Researcher: The target is a chromo domain-containing protein from Gamasina.

Target sequence: MVSAEEKKDELRSDGEKKEKKARGFERGLEAEKILGATDAAGELMFLMKWKDSSDADVVPAKVANVKCPQVVIKYYEERLVWDSSTCGKDKK

Starting minibinder: NSEEELAKSLVRIIKRLLSSGPPKIYIKDDDNELFPISYKMFKKSIVSLFKAAEKKGFDVEEYLDEDEKKKVYELIKEVEKEEARQ

The two are predicted to dock like this:
Amino acid sequence: MVSAEEKKDELRSDGEKKEKKARGFERGLEAEKILGATDAAGELMFLMKWKDSSDADVVPAKVANVKCPQVVIKYYEERLVWDSSTCGKDKK
Amino acid sequence: NSEEELAKSLVRIIKRLLSSGPPKIYIKDDDNELFPISYKMFKKSIVSLFKAAEKKGFDVEEYLDEDEKKKVYELIKEVEKEEARQ
Repeated sequence: MVSAEEKKDELRSDGEKKEKKARGFERGLEAEKILGATDAAGELMFLMKWKDSSDADVVPAKVANVKCPQVVIKYYEERLVWDSSTCGKDKK
Repeated sequence: NSEEELAKSLVRIIKRLLSSGPPKIYIKDDDNELFPISYKMFKKSIVSLFKAAEKKGFDVEEYLDEDEKKKVYELIKEVEKEEARQ
């Protein structure tokens, strides 16, 4: 178990050390929620929080839409902001 | 029940996307900062979600009127052409 006080030379062994780096849905974890989104890399990407992990990683939206559409749709409904007025009292 | 709720949520998003010309779309983060996302990338994401919902039998199309269905099909064709080109 890693302690926040362990900042000096590492004399402890880490509990898990994997040779293969798994990322995104390759980790075999269930998606919990999306923490953020970006299209800075030329495609839409989500930062995905996984249920059995404290870590999050980036997945393509294209993959998330197929693998966990319910998570994506919830995120969109909660976080999208539209710059179009459809209600009567909007100023500009 | 959760299937119906998912379909209704997606329909709300689709209707907002179709309600005028290409909208300006942003994501609000936890600090209430707005980050723009590309209409083109968002359009692809919505088409992908629509197809996934249909494969699961959510009948999303039932919540769209005839004009909205036509616009959705046009969006799907655009995305499919782009993907086929690679």

Modeller: All structures and binding outcomes here are computer predictions, not measurements.

Researcher: The first candidate is Y26W. The binder's Tyr26 pairs its backbone with the target's Val81. What happens?

Modeller: The mutation is predicted to be harmless, with no real gain, so the starting design remains the template. Trp26 keeps the pairing and adds packing on Val81. This strand position probably contributes mainly through its backbone.

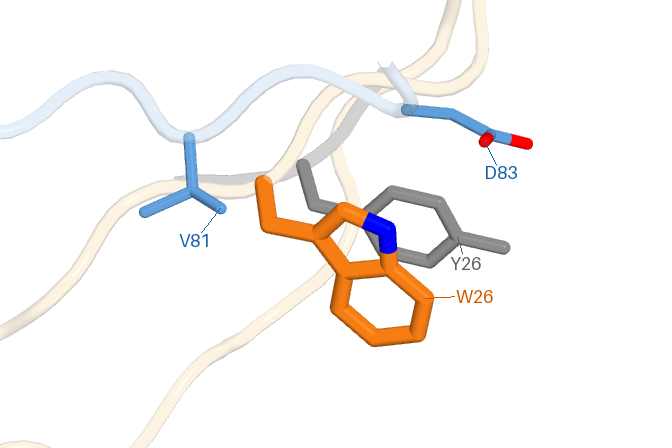
Y26W beside target Val81 and Asp83, with the old side chain gray, the new one orange and target residues blue. In every panel, a dashed line is a polar contact in that particular model; the discussion ignores those that don't recur across predictions.

Researcher: What about F42M? Phe42, in the binder's second helix, rests on target Tyr76, Leu80 and Trp82.

Modeller: It is predicted to improve binding and becomes the template. Met42 keeps Tyr76 and Leu80 but leaves Trp82, while binder Ile27 and Ile37 reach target Ala37 and Asp39. A flexible side chain may let the surrounding surfaces settle together better than a rigid ring does.

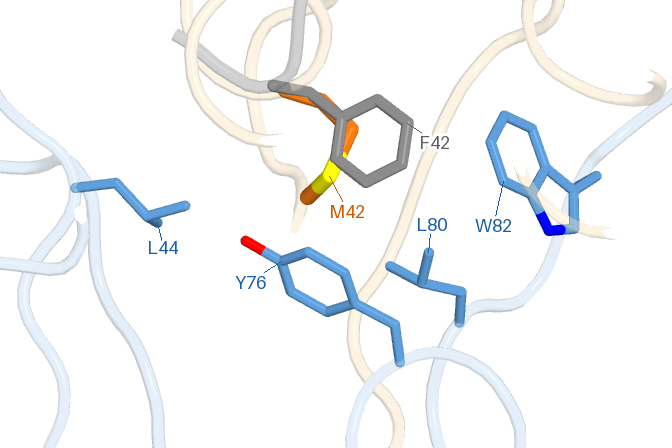
F42M with target Leu44, Tyr76, Leu80 and Trp82.

Researcher: And I27E? Ile27, on the binder's first strand, touches target Ala37, Tyr75 and Leu80.

Modeller: That scores far below the template. Glu27 forms a hydrogen bond to Tyr75 and a salt bridge with target Arg79, but the binder strand loses its pairing with target Asp83, and Lys24 replaces Tyr26 opposite target Val81. A charge in this hydrophobic spot seems to pull the strand out of register.

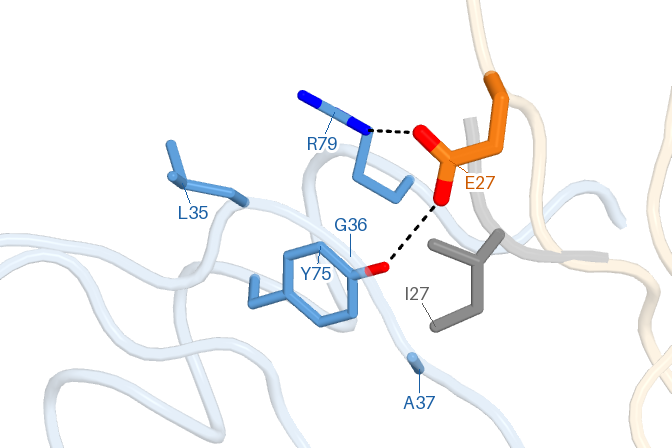
I27E with target Ala37, Tyr75 and Arg79, the old binder laid onto the new pose.

Researcher: Next come F35M, S45E and A52G. Binder Phe35 has no lasting contact, Ser45 hydrogen-bonds to target Asn65 and Tyr76, and Ala52 only grazes the target near Val66.

Modeller: Together they are predicted to boost binding, and all three enter the template. Met35 packs against target Ala37 and Thr38. Glu45 still bonds to both partners and also reaches target Leu44, while Gly52 stays marginal. Binder Lys56 gains a hydrogen bond to the backbone of target Lys67. The wider interface may explain the gain, but no single mutation can take the credit.

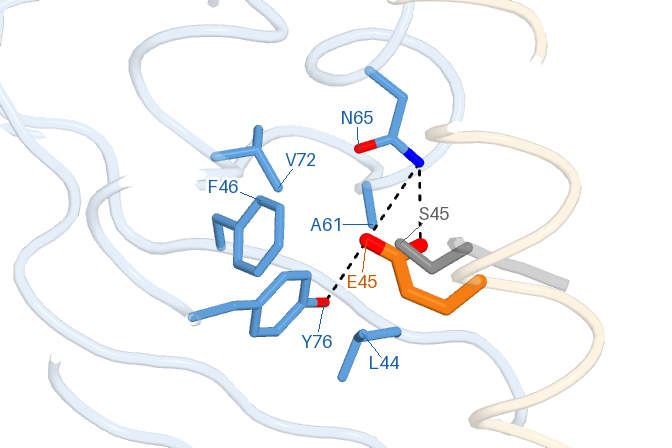
S45E with target Leu44, Asn65 and Tyr76.

Researcher: How do K24R, I27L and K28R fare? Binder Lys24 and Lys28 pair their backbones with target Asp83 and Arg79, and Ile27 now leans on target Tyr75.

Modeller: They score level with the template, which stays. Both pairings survive, and Leu27 extends to target Tyr76, Arg79 and Leu80. Arg28 bonds to the backbone of target Glu78 but sits near the like-charged Arg79. These conservative swaps apparently preserve what the strand needs.

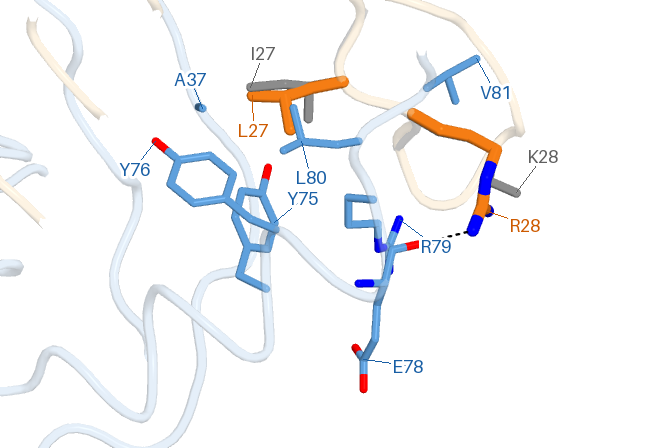
I27L and K28R with target Tyr75, Tyr76, Glu78, Arg79 and Leu80.

Researcher: And I27L alone, replacing the binder residue against target Tyr75?

Modeller: Predicted binding is essentially unchanged. Leu27 makes the same broader contacts without benefit, suggesting that either hydrophobic side chain suffices.

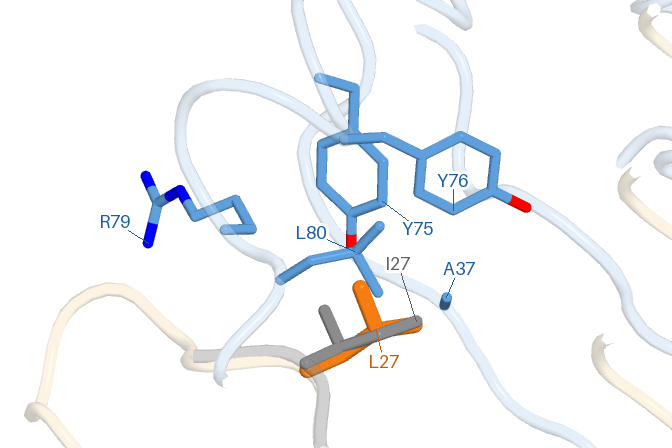
I27L with target Tyr75, Tyr76, Arg79 and Leu80.

Researcher: What of K28R alone, where the binder's backbone meets target Arg79?

Modeller: It is predicted to be harmless, and is not kept. The added bond to target Glu78 may be offset by repulsion from Arg79, or the unchanged backbone pairing may simply matter most.

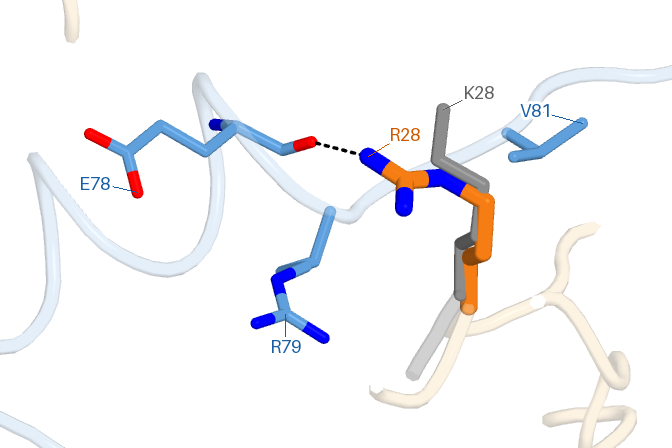
K28R with target Glu78, Arg79 and Val81.

Researcher: Consider K24L, L49M and F58Y. Binder Lys24 lies against target Asp83, Leu49 sits among target Asn65, Pro69, Val72, Ile73 and Tyr76, and Phe58 also touches Pro69.

Modeller: This candidate is predicted to impair binding. Leu24 keeps only the backbone pairing, Met49 loses Pro69 and Val72, and Tyr58 hardly reaches Pro69. Binder Lys56 also loses its hydrogen bond. Looser packing around Pro69 is a plausible cause.

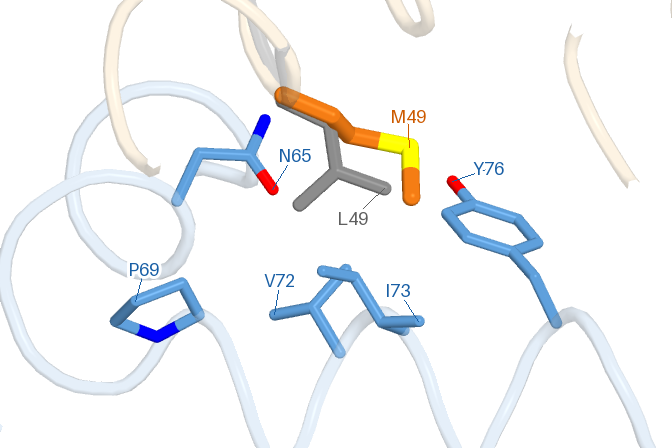
L49M with target Asn65, Pro69, Val72, Ile73 and Tyr76.

Researcher: What does K55R do? Lys55, in the binder's second helix, has no consistent target contact.

Modeller: It scores alongside the template, which is retained. Arg55 stays clear of the target too and keeps the same charge, so little change is expected.

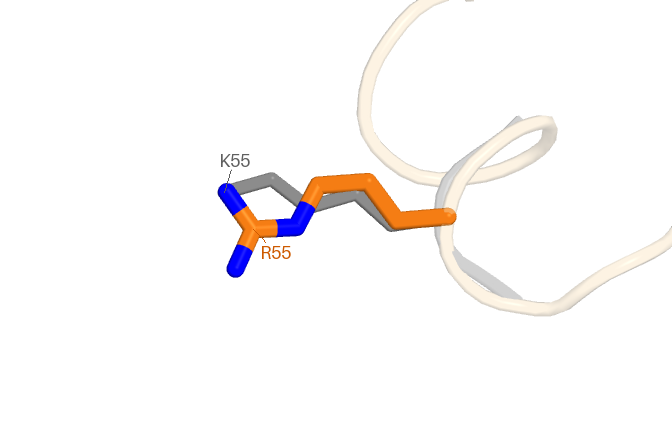
K55R, with no target residue close enough to draw.

Researcher: Now P22E, E45L and K56R. Binder Pro22 is off the interface, Glu45 bonds to target Asn65 and Tyr76, and Lys56 touches target Lys67 and Pro69.

Modeller: The set is predicted to be harmful. Glu22 makes no steady contact, and Arg56 does what lysine did. Leu45 retains target Leu44 and a backbone bond to Asn65, but loses Tyr76. Removing the polar side chain there is the likeliest cost, though losing proline could also loosen the binder's loop.

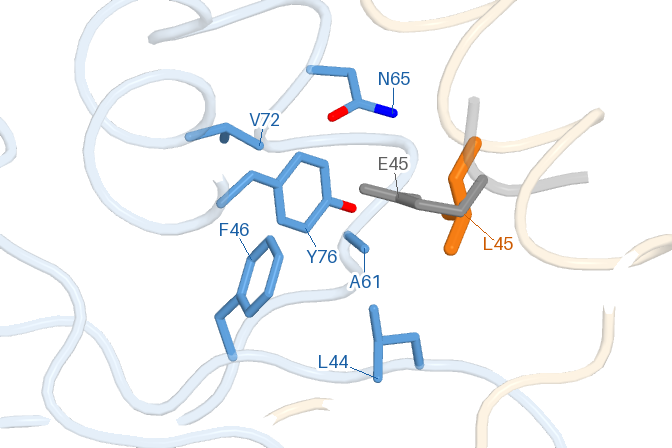
E45L with target Leu44, Asn65 and Tyr76.

Researcher: How about D30E, L49M and K56W? Binder Asp30 forms a salt bridge with target Arg79, Leu49 covers the patch around target Ile73, and Lys56 bonds to target Lys67.

Modeller: They are predicted to diminish binding sharply. Glu30 loses the bridge despite keeping the charge, and Met49 lets go of target Pro69 and Ile73. Trp56 bonds to the backbone of target Val66 instead and packs nearby. Side-chain length and shape probably matter here, but the three effects cannot be separated.

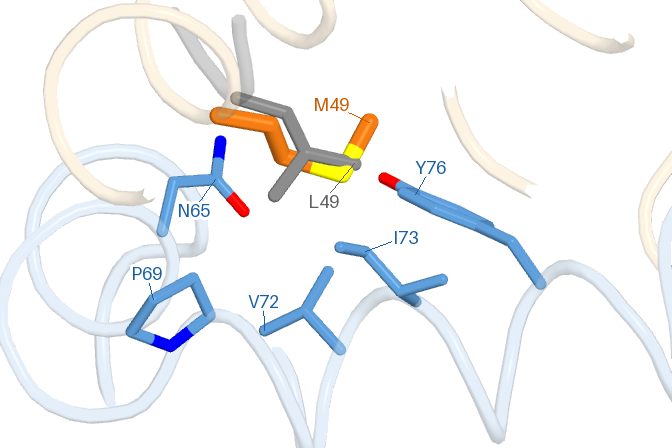
L49M with target Asn65, Pro69, Val72, Ile73 and Tyr76.

Researcher: Take R12P, I25V and I37V. Binder Arg12 forms a salt bridge with target Glu77, Ile25 rests on target Trp82, and Ile37 brushes target Asp39 and Leu44.

Modeller: The candidate scores below the template. Val25 still meets Trp82, but Pro12 and Val37 have no stable contacts, and binder Leu6 leaves target Ile73. Proline removes the bridge and probably distorts the first helix.

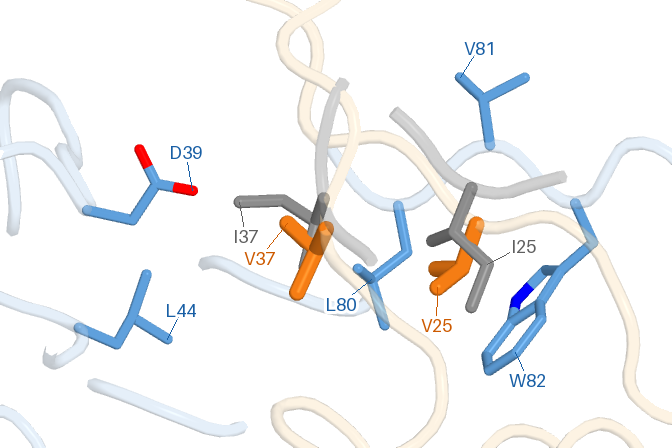
I25V and I37V with target Asp39, Leu44 and Trp82.

Researcher: And S19A, I37T and M41A? Binder Ser19 is away from the target, Ile37 skims it, and Met41 packs on target Asp39.

Modeller: These are predicted to impair binding. None of the new residues holds a contact, and binder Leu6, Ile27 and Met35 each lose packing. Trimming hydrophobic bulk at 37 and 41 may remove support for neighbouring parts of the interface.

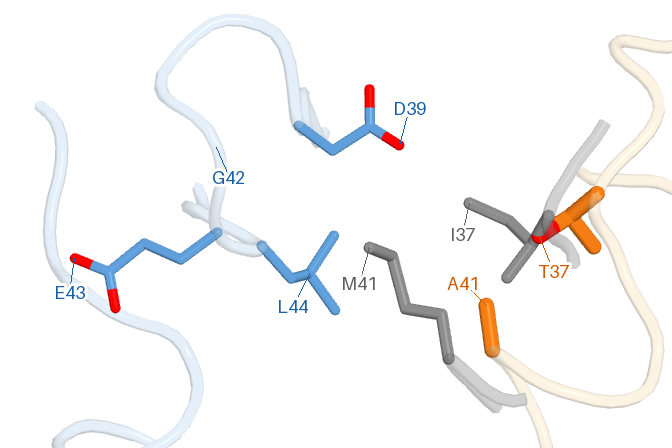
M41A and I37T with target Asp39, Gly42, Glu43 and Leu44.

Researcher: What follows from D29W, M35V and E45I? Binder Asp29 grazes target Arg79, Met35 lies on target Ala37 and Thr38, and Glu45 bonds to target Asn65 and Tyr76.

Modeller: The combination is predicted to be very harmful, and the binder shifts position. Trp29 remains peripheral, Val35 loses its contacts, and Ile45 packs without hydrogen bonds. As with Leu45, this hints that the site prefers a polar group, though the other mutations may share the blame.

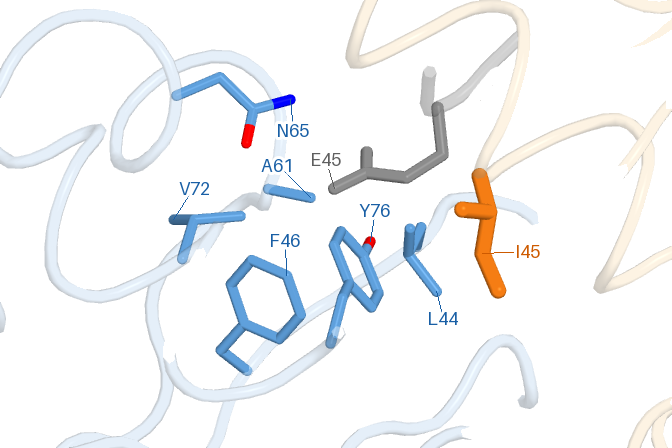
E45I with target Leu44, Asn65 and Tyr76.

Researcher: Then Y26D, D29H and M35F? Binder Tyr26 pairs with target Val81, Asp29 is just within reach of target Arg79, and Met35 touches target Ala37 and Thr38.

Modeller: This scores far below the template. The binder moves: Phe35 pairs its backbone with Ala37, but Asp26 and His29 lack steady contacts, and binder Leu17 and Pro23 leave target Trp82. Aspartate is a poor strand former, which could explain why it loses the pairing that tryptophan kept.

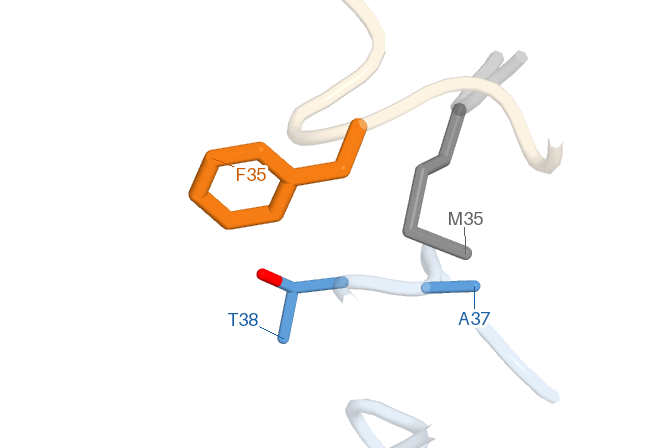
M35F with target Ala37 and Thr38, the old binder laid onto the new pose.

Researcher: What about L6P, R16N and I25F? Binder Leu6 touches target Gln70 and Ile73, while Arg16 and Ile25 flank target Trp82.

Modeller: They are predicted to diminish binding. Pro6 keeps its contacts, Asn16 hydrogen-bonds to Trp82, and Phe25 adds target Leu80. However, binder Arg12 loses its salt bridge, and binder Leu17 and Leu34 lose packing. Proline may disturb the helix, or the larger ring may crowd its neighbours.

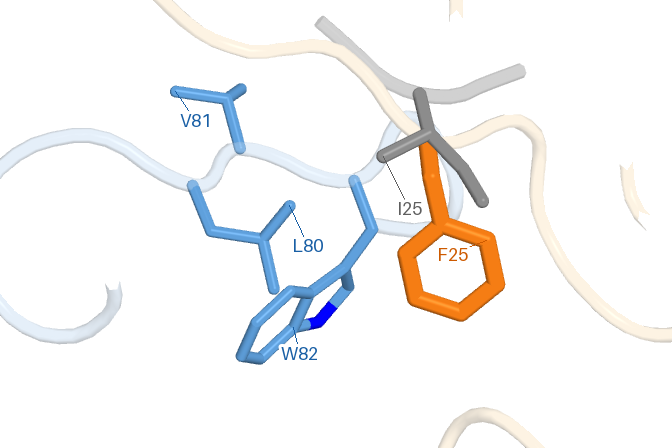
I25F with target Leu80, Val81 and Trp82.

Researcher: Which design comes out best?

Modeller: The template carrying F35M, F42M, S45E and A52G. It scores far above the start, with a confidently predicted interface.

Final sequence: NSEEELAKSLVRIIKRLLSSGPPKIYIKDDDNELMPISYKMMKKEIVSLFKGAEKKGFDVEEYLDEDEKKKVYELIKEVEKEEARQ

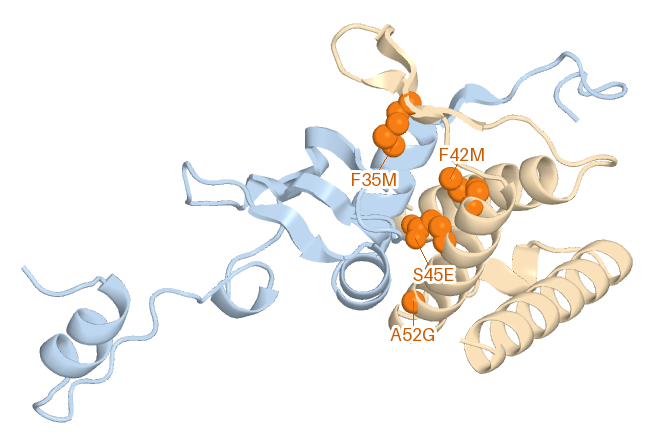
The final complex, with the target pale blue, the binder pale orange and the mutated side chains as orange spheres.

Researcher: So what does this target want from a binder?

Modeller: The predictions favor a binder strand whose residues 24, 26 and 28 pair with target Asp83, Val81 and Arg79, with an aromatic residue at 26 and isoleucine or leucine at 27. Binder Ile13, Arg16, Leu17, Pro23 and Ile25 surround target Trp82, while Leu6, Leu10 and Leu49 cover target Ile73. Methionine is preferred to phenylalanine at binder position 42.

With less certainty, since they were changed in groups, the predictions favor methionine at binder positions 35 and 41, leucine at 49, and a hydrogen-bonding side chain at 45. They also favor keeping the salt bridges from binder Arg12 and Asp30 to target Glu77 and Arg79. They argue against acidic residues at 26 or 27, prolines in the first helix, and trading strand pairing for new side-chain contacts.